Side chain changes in a minibinder against a bacterial phosphatase

The target is 3-deoxy-D-manno-octulosonate 8-phosphate phosphatase from Chlorobiaceae.

Target sequence: MSSFQFFGMQPYQADPSSQINAALDSIKALVISLDGVLTSGVITLDGEGREMPTLFARDLAGLREALRLGMKVAIIAGRQAGAFRQMLEATGPIDLFLDGEERLDAYEAFKSRHGLQDDECACIADDIDDLELLKKAGLPVTPINGAEYLRNRVAYISVFEGGRGCVREIVEMVLDHQGRWKYSEKQAQG

Starting minibinder: NKILKFQIKFLQRIQFIAQAAFVKIHEYLKEKGFEEEREFLRKEYNKIMKFLRKQIKALFKKLAQ

Backbone model:
């Protein structure tokens, strides 16, 4: 009775990847941590102490395509990150949480605004501050250089580092699985 | 269908093992500065995992019939 799978003897970690196919079919939204996922996690300041955003162009291109196809996107900073607002707004209709909002509150607000359920959200996060959010998401993901303790608690570990293509990979994986990625191997082969 | 369910579970197990191995090898290559090898590993791993996802999806479709 206790083993409704609290005992470490159950190989629940042996199955995280086994659920990814079903999860990918259901994904309608991306919930992306800013630091260490969309960025490298390095915070760069100019001589006046202002944050200097650095984003990876392939990640932004992936987000533009996801948004064009109607996927919902939230970016959650968990801190004041207003320097990113203009560049991210220019990318498309992203729900931006860049004013220190609590991560779970932002996630719930995002879901409520778009009528989303947990199993329709892929969450990409790199550190413990996102652990409770990752536990709720239908497809929890961490970059290859994400915190080690997250790697055993996510369904997928990106093959790319934060700020270096991990967001692009997840966009491609979701859309390709759903037959919506414009460079699908089915299209290329045929 | 008992055979289809076994095939699905088997491929899912392979995906799990491949992911665990990829992470370890990737960390080793990063530590050694073998960047070309890391890129090659990443590309081949992605191809294999994508192939496995497509096979599993096809098996689920057969099971739903």
């Amino acid at each position: 009775m206790s083993s409704f799978q609290f005992f470490g003897m159950q190989p629940y970690q042996a199955d995280p990847s086994s659920q990814i196919n079903a999860a990918l079919d259901s994904i309608k939204a991306l919930v992306i941590s800013l630091d260490g996922v969309l960025t490298s996690g390095v915070i760069t300041l100019d001589g006046e102490g202002r944050e200097m955003p650095t984003l990876f162009a392939r990640d932004l291109a992936g987000l533009r395509e996801a948004l064009r196809l109607g996927m919902k996107v939230a970016i959650i900073a968990g801190r004041q990150a207003g320097a990113f607002r203009q560049m991210l707004e220019a990318t498309g209709p992203i729900d931006l949480f860049l004013d220190g909002e609590e991560r779970l509150d932002a996630y719930e607000a995002f879901k409520s605004r778009h009528g989303l359920q947990d199993d329709e959200c892929a969450c990409i996060a790199d550190d413990i501050d996102d652990l409770e959010l990752l536990k709720k998401a239908g497809l929890p993901v961490t970059p290859i250089n994400g915190a080690e303790y997250l790697r055993n608690r996510v369904a997928y570990i990106s093959v790319f580092e934060g700020g270096r293509g991990c967001v692009r990979e997840i966009v491609e994986m979701v859309l390709d699985h759903q037959g919506r990625w414009k460079y699908s191997e089915k299209q290329a082969q045929g | 269908n008992k055979i289809l369910k076994f095939q699905i579970k088997f491929l899912q197990r392979i995906q799990f093992i491949a992911q665990a191995a990829f992470v370890k090898i990737h960390e080793y290559l990063k530590e050694k500065g073998f960047e070309e090898e890391r890129e090659f590993l990443r590309k081949e791993y992605n191809k294999i995992m994508k192939f496995l996802r497509k096979q599993i999806k096809a098996l689920f479709k057969k099971l739903a019939q």

All structures and binding outcomes here are a model's predictions, and none has been measured in an assay.

Trial 1 makes R13L in the binder's first helix, and predicted binding is about the same. Neither arginine nor leucine keeps steady contact with the target, which probably explains why trading a charge for a hydrophobic group matters so little. The starting design remains the reference, meaning the best design so far, on which each new mutation is made.

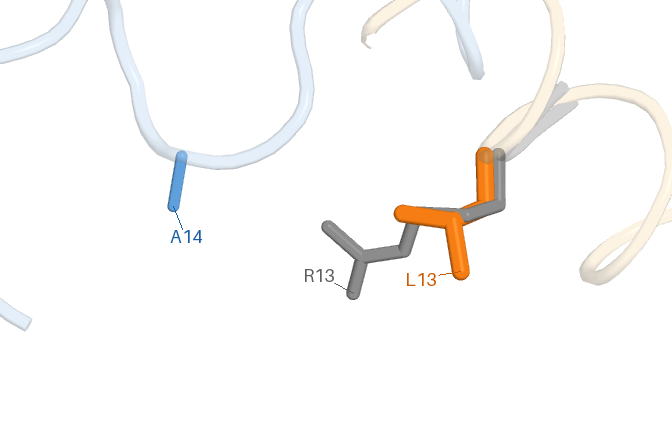
R13L near target A14, with the old side chain in gray, the new one in orange and the target in blue. Here and below, any dashes link polar atoms that lie close in one sampled model; a bond that most other predictions lack is treated as absent in the text.

Trial 2, V23G in the first helix, gives a poorer predicted binder. The valine rests against target I157, and with glycine the model cannot place the binder reliably. Glycine removes a hydrophobic side chain and also tends to loosen helices, so either effect could be responsible. V23 stays.

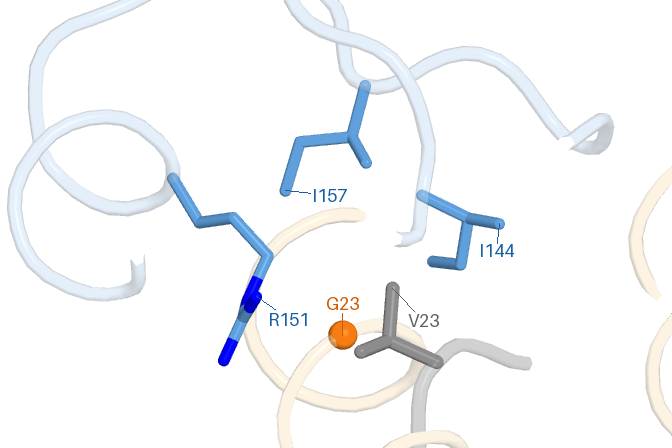
V23G with target I144, R151 and I157.

Trial 3 moves to the second helix with R42A, which is predicted to diminish binding. The arginine lies against V159 and F160 in a target loop, while the alanine variant has no dependable docked position. A methyl group is presumably too short to cover that patch, and the reference is unchanged.

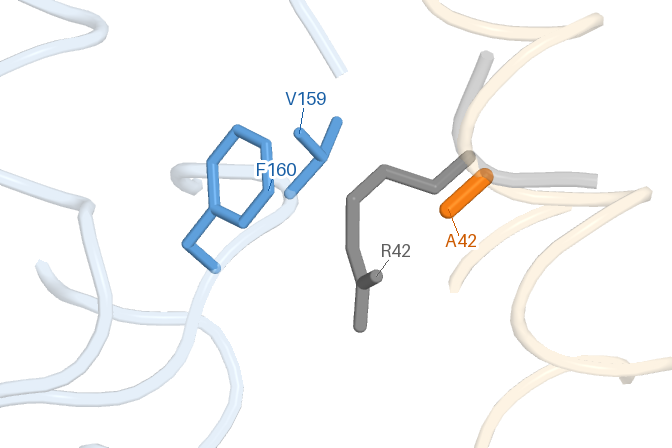
R42A beside target V159 and F160.

With E27D in the first helix, trial 4 is expected to yield a stronger binder. Both acids form a salt bridge with target R151, but aspartate is one methylene shorter and may hold that pairing with less flexibility to give up. The contacts do not establish why it helps, especially as binder F16 loses a backbone hydrogen bond to target S17. This variant becomes the reference.

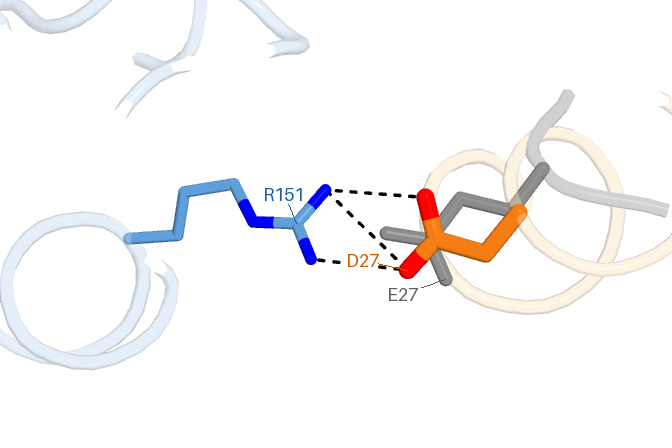
E27D and target R151.

Trial 5 tries R42K, and the result is less likely to bind, by the model. In the current reference, the arginine covers target V159 and F160 and hydrogen bonds to the V159 backbone. Lysine only grazes that valine, and the salt bridge from binder R38 to target E161 also disappears. Positive charge alone seems insufficient, perhaps because lysine lacks arginine's reach and flat guanidinium group. R42 is retained.

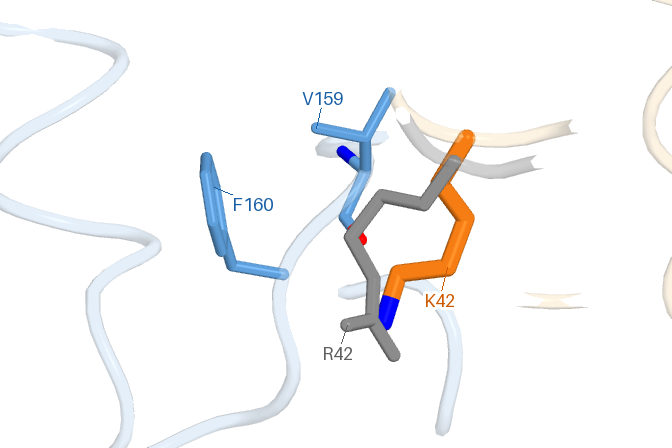
R42K next to target V159 and F160.

Trial 6, R38Q in the second helix, leaves predicted binding essentially unchanged. Glutamine gives up the salt bridge to target E161 and finds no lasting partner, while binder F16 regains its backbone hydrogen bond to target S17. The bridge may be dispensable, or the regained bond may offset its loss. The mutation is not carried forward.

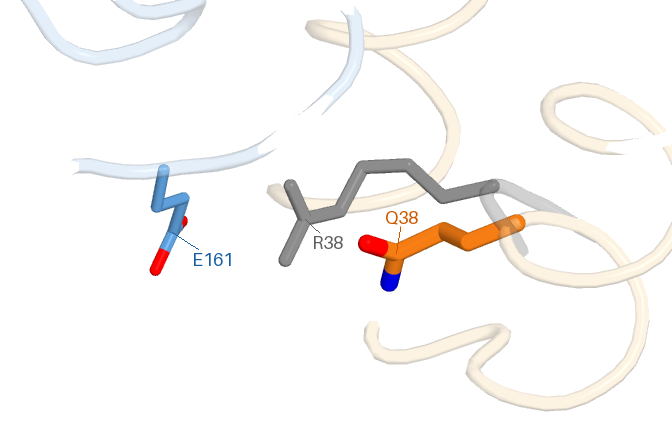
R38Q with target E161.

Trial 7 puts R38M at the same position and is about as likely to bind as the reference, by the model. Methionine also loses the link to target E161, and this time binder K50 gains a salt bridge to target D176. Taken together, these replacements suggest that the R38 bridge is not essential, and that its loss was probably not the main trouble with R42K. The reference stands.

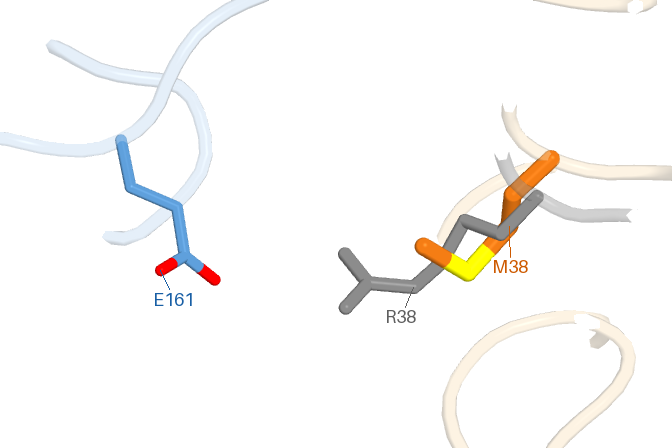
R38M with target E161.

In trial 8, Q19M in the first helix is expected to make a weaker binder. The glutamine sits against I157 on a target strand and hydrogen bonds to its backbone. Methionine touches both Y156 and I157 of the target but cannot replace that bond, and binder N46 loses contact with target V159. The polar anchor appears to be worth more than added hydrophobic contact, so Q19 stays.

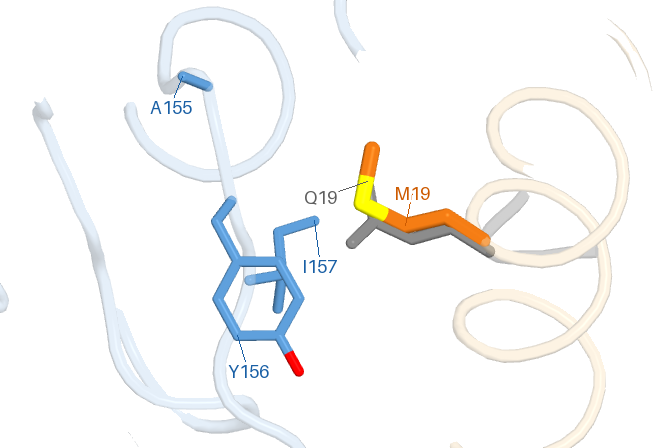
Q19M alongside target A155, Y156 and I157.

Trial 9, Q19Y, produces a far poorer predicted binder. Where glutamine bonded to the backbone of target I157, tyrosine leaves the model unsure how the chains meet. Like methionine it lacks the amide, and its rigid ring may also be too bulky beside the strand. The reference keeps its glutamine.

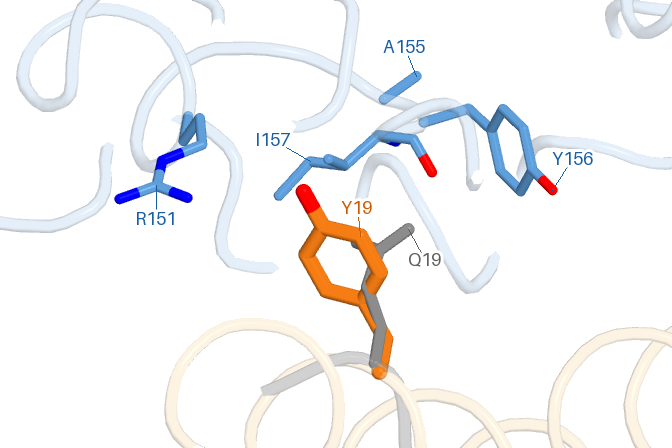
Q19Y laid onto the reference pose, with target R151, A155, Y156 and I157.

Trial 10 introduces M49H in the second helix and is predicted to boost binding. Methionine has no persistent contact with the target, whereas histidine settles against target Y156. A compact aromatic ring plausibly suits that tyrosine better than a flexible chain does. Binder N46 loses its contact with target V159, but the net result is favorable, and H49 joins D27 in the reference.

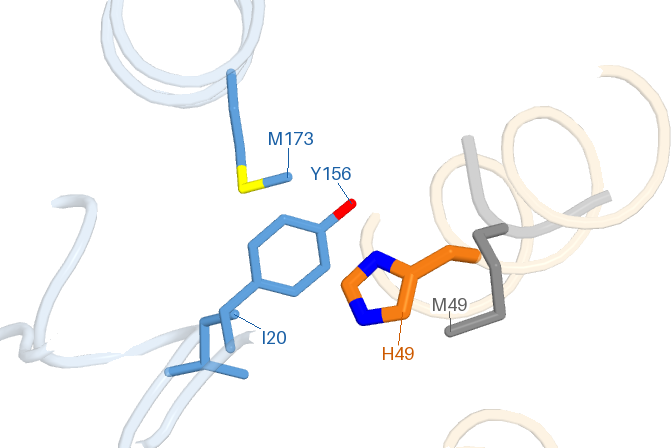
M49H among target I20, Y156 and M173.

Trial 11 makes R42Y, and the variant is much less likely to bind, by the model. The arginine's contacts with target V159 and F160 give way to an uncertain binding arrangement. An aromatic ring might look suitable for such hydrophobic neighbors, but it probably cannot bend along the loop as arginine does. The mutation is dropped.

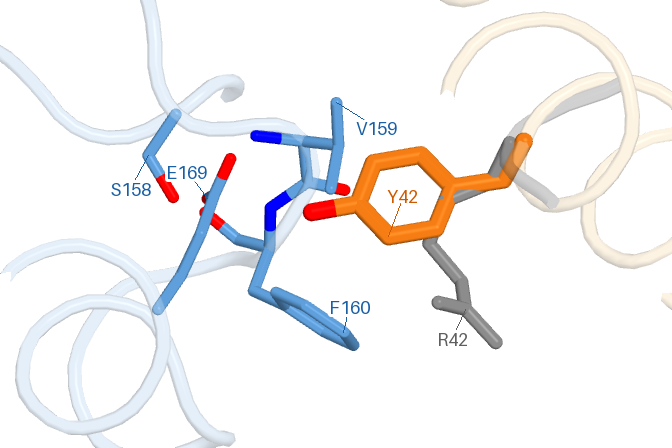
R42Y overlaid on the reference pose, with target S158, V159, F160 and E169.

R42E, in trial 12, is expected to give a much weaker binder. Again the model finds no convincing complex once the arginine over target V159 and F160 is gone. Glutamate is shorter and brings negative charge toward a loop that includes target E161, so repulsion may add to the loss. With alanine, lysine and tyrosine also falling short, the position seems to need arginine's combination of shape and polar chemistry. R42 remains.

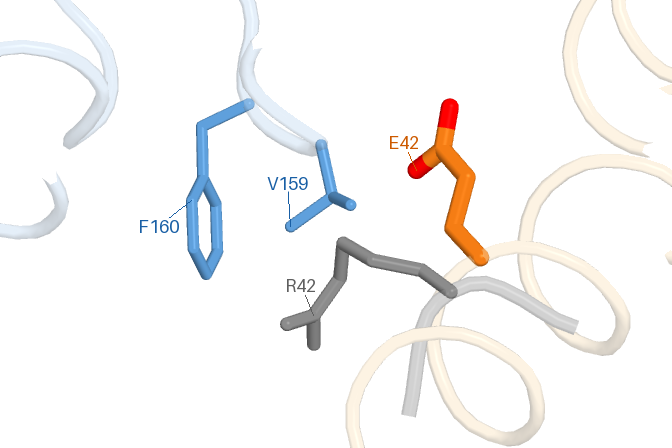
R42E near target V159 and F160.

Trial 13, N46R in the second helix, gives a far better predicted binder. Asparagine only brushes target Y156 and E169. Arginine extends across target V159 and F160 and forms a salt bridge with target E172, so it likely benefits from both its hydrocarbon stem and its charged tip. Elsewhere, binder Q15 gains a hydrogen bond to target N21, binder R42 bonds to the backbone of target V159, and binder K57 pairs with target D25, while binder R53 loses a backbone hydrogen bond to target N21. Some of the gain may therefore come from better seating of the whole interface. R46 enters the reference.

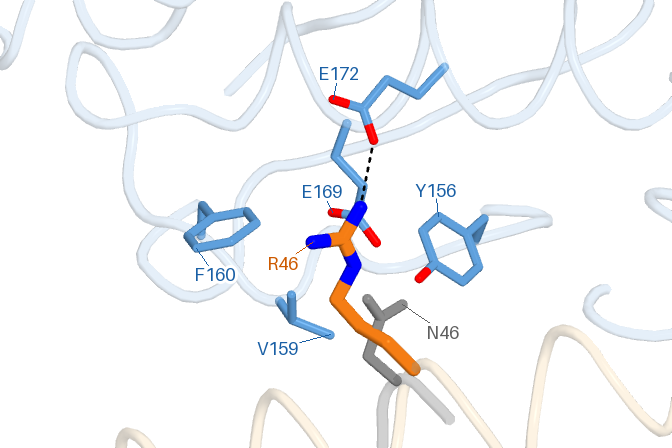
N46R with target Y156, V159, F160, E169 and E172.

Trial 14 makes K54Q in the second helix, with no appreciable effect on predicted binding. The lysine has only marginal contact with target D176, and glutamine has no steady partner. Merely being near an opposite charge apparently adds little here. The reference keeps K54.

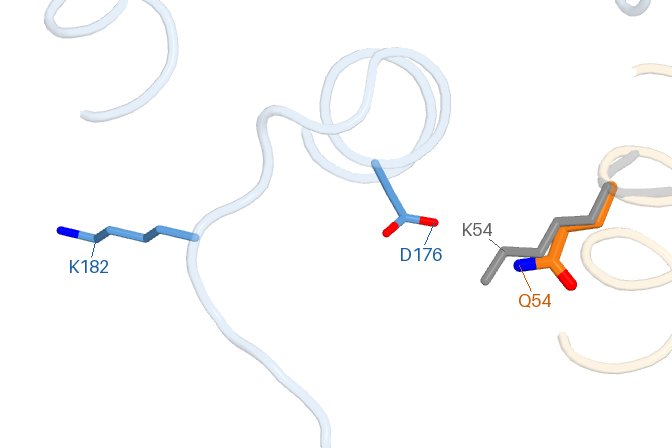
K54Q near target D176 and K182.

In trial 15, the neighboring mutation R53A is predicted to diminish binding sharply. Arginine leans on M173 in a target helix, but alanine loses that contact and the binder shifts. Binder Q12 and F16 pick up contacts with target S17 and P16, respectively. Meanwhile, the hydrogen bond from binder Q15 to target N21 is lost, as are the salt bridges from binder K50 and K57 to target D176 and D25. The long side chain may act as a brace that keeps those pairs aligned. R53 is kept.

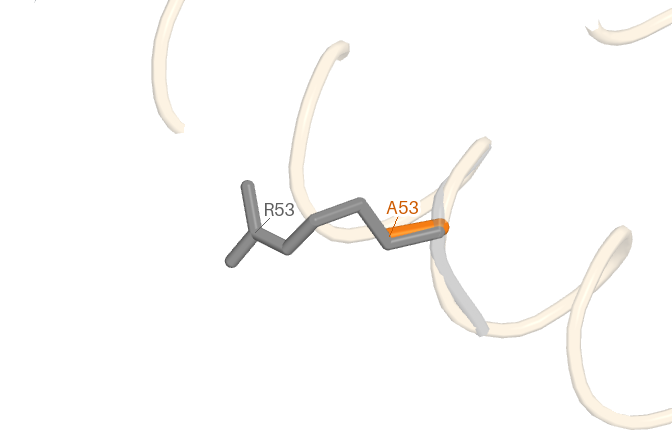
R53A with the old binder laid onto the new pose, and no target residue close enough to draw.

Trial 16, Q15Y in the first helix, is expected to be a far weaker binder. Glutamine's hydrogen bond to target N21 is exchanged for tyrosine contacts with target P16, S17 and I20. Binder Q12 moves from target S18 to D15, and binder F16 from target D15 to P16. Binder H49 also reaches target M173, while binder F60 leaves target N21. The new contacts apparently fail to repay the lost bond and the rearrangement around a larger ring, so Q15 stays.

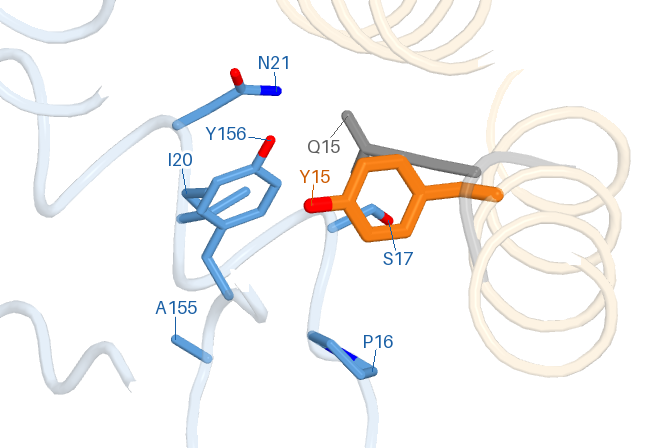
Q15Y with target P16, S17, I20, N21, A155 and Y156.

The best design overall is the one from trial 13. It carries E27D, M49H and N46R, has a confidently modelled interface, and is a far better predicted binder than the start.

Final sequence: NKILKFQIKFLQRIQFIAQAAFVKIHDYLKEKGFEEEREFLRKEYRKIHKFLRKQIKALFKKLAQ

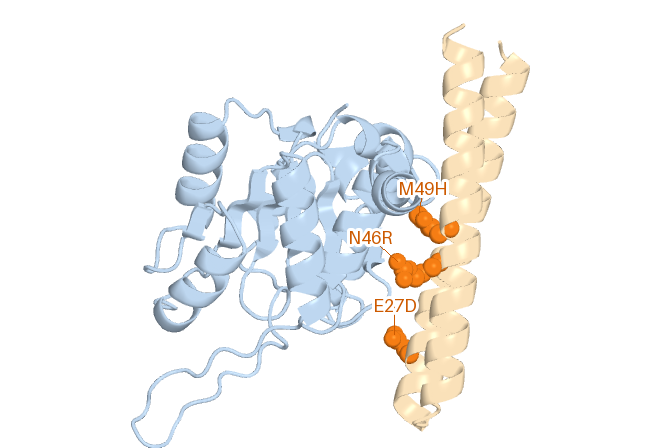
The whole final complex, with the target in pale blue, the binder in pale orange and the side chains that differ from the start as orange spheres.

The predictions favor a binder that closely covers the target's strand and loop from Y156 to F160. On the binder's first helix, that means glutamine at 19 to bond with the backbone of target I157, a hydrophobic side chain such as valine at 23, and the shorter acid, aspartate, at 27 opposite target R151. On the second helix, it means arginines at 42 and 46 over target V159 and F160, with the latter reaching target E172, and histidine at 49 against target Y156. Toward the target's helices, the model prefers glutamine at binder position 15 for target N21 and a long arginine at 53 for target M173.

Binder positions 13, 38 and 54 tolerate the replacements tried, even where a salt bridge is lost. The predictions argue against glycine at 23, alanine at 53, any of the tested substitutes for arginine at 42, and trading the hydrogen bonding glutamines at 15 and 19 for more hydrophobic or bulkier side chains.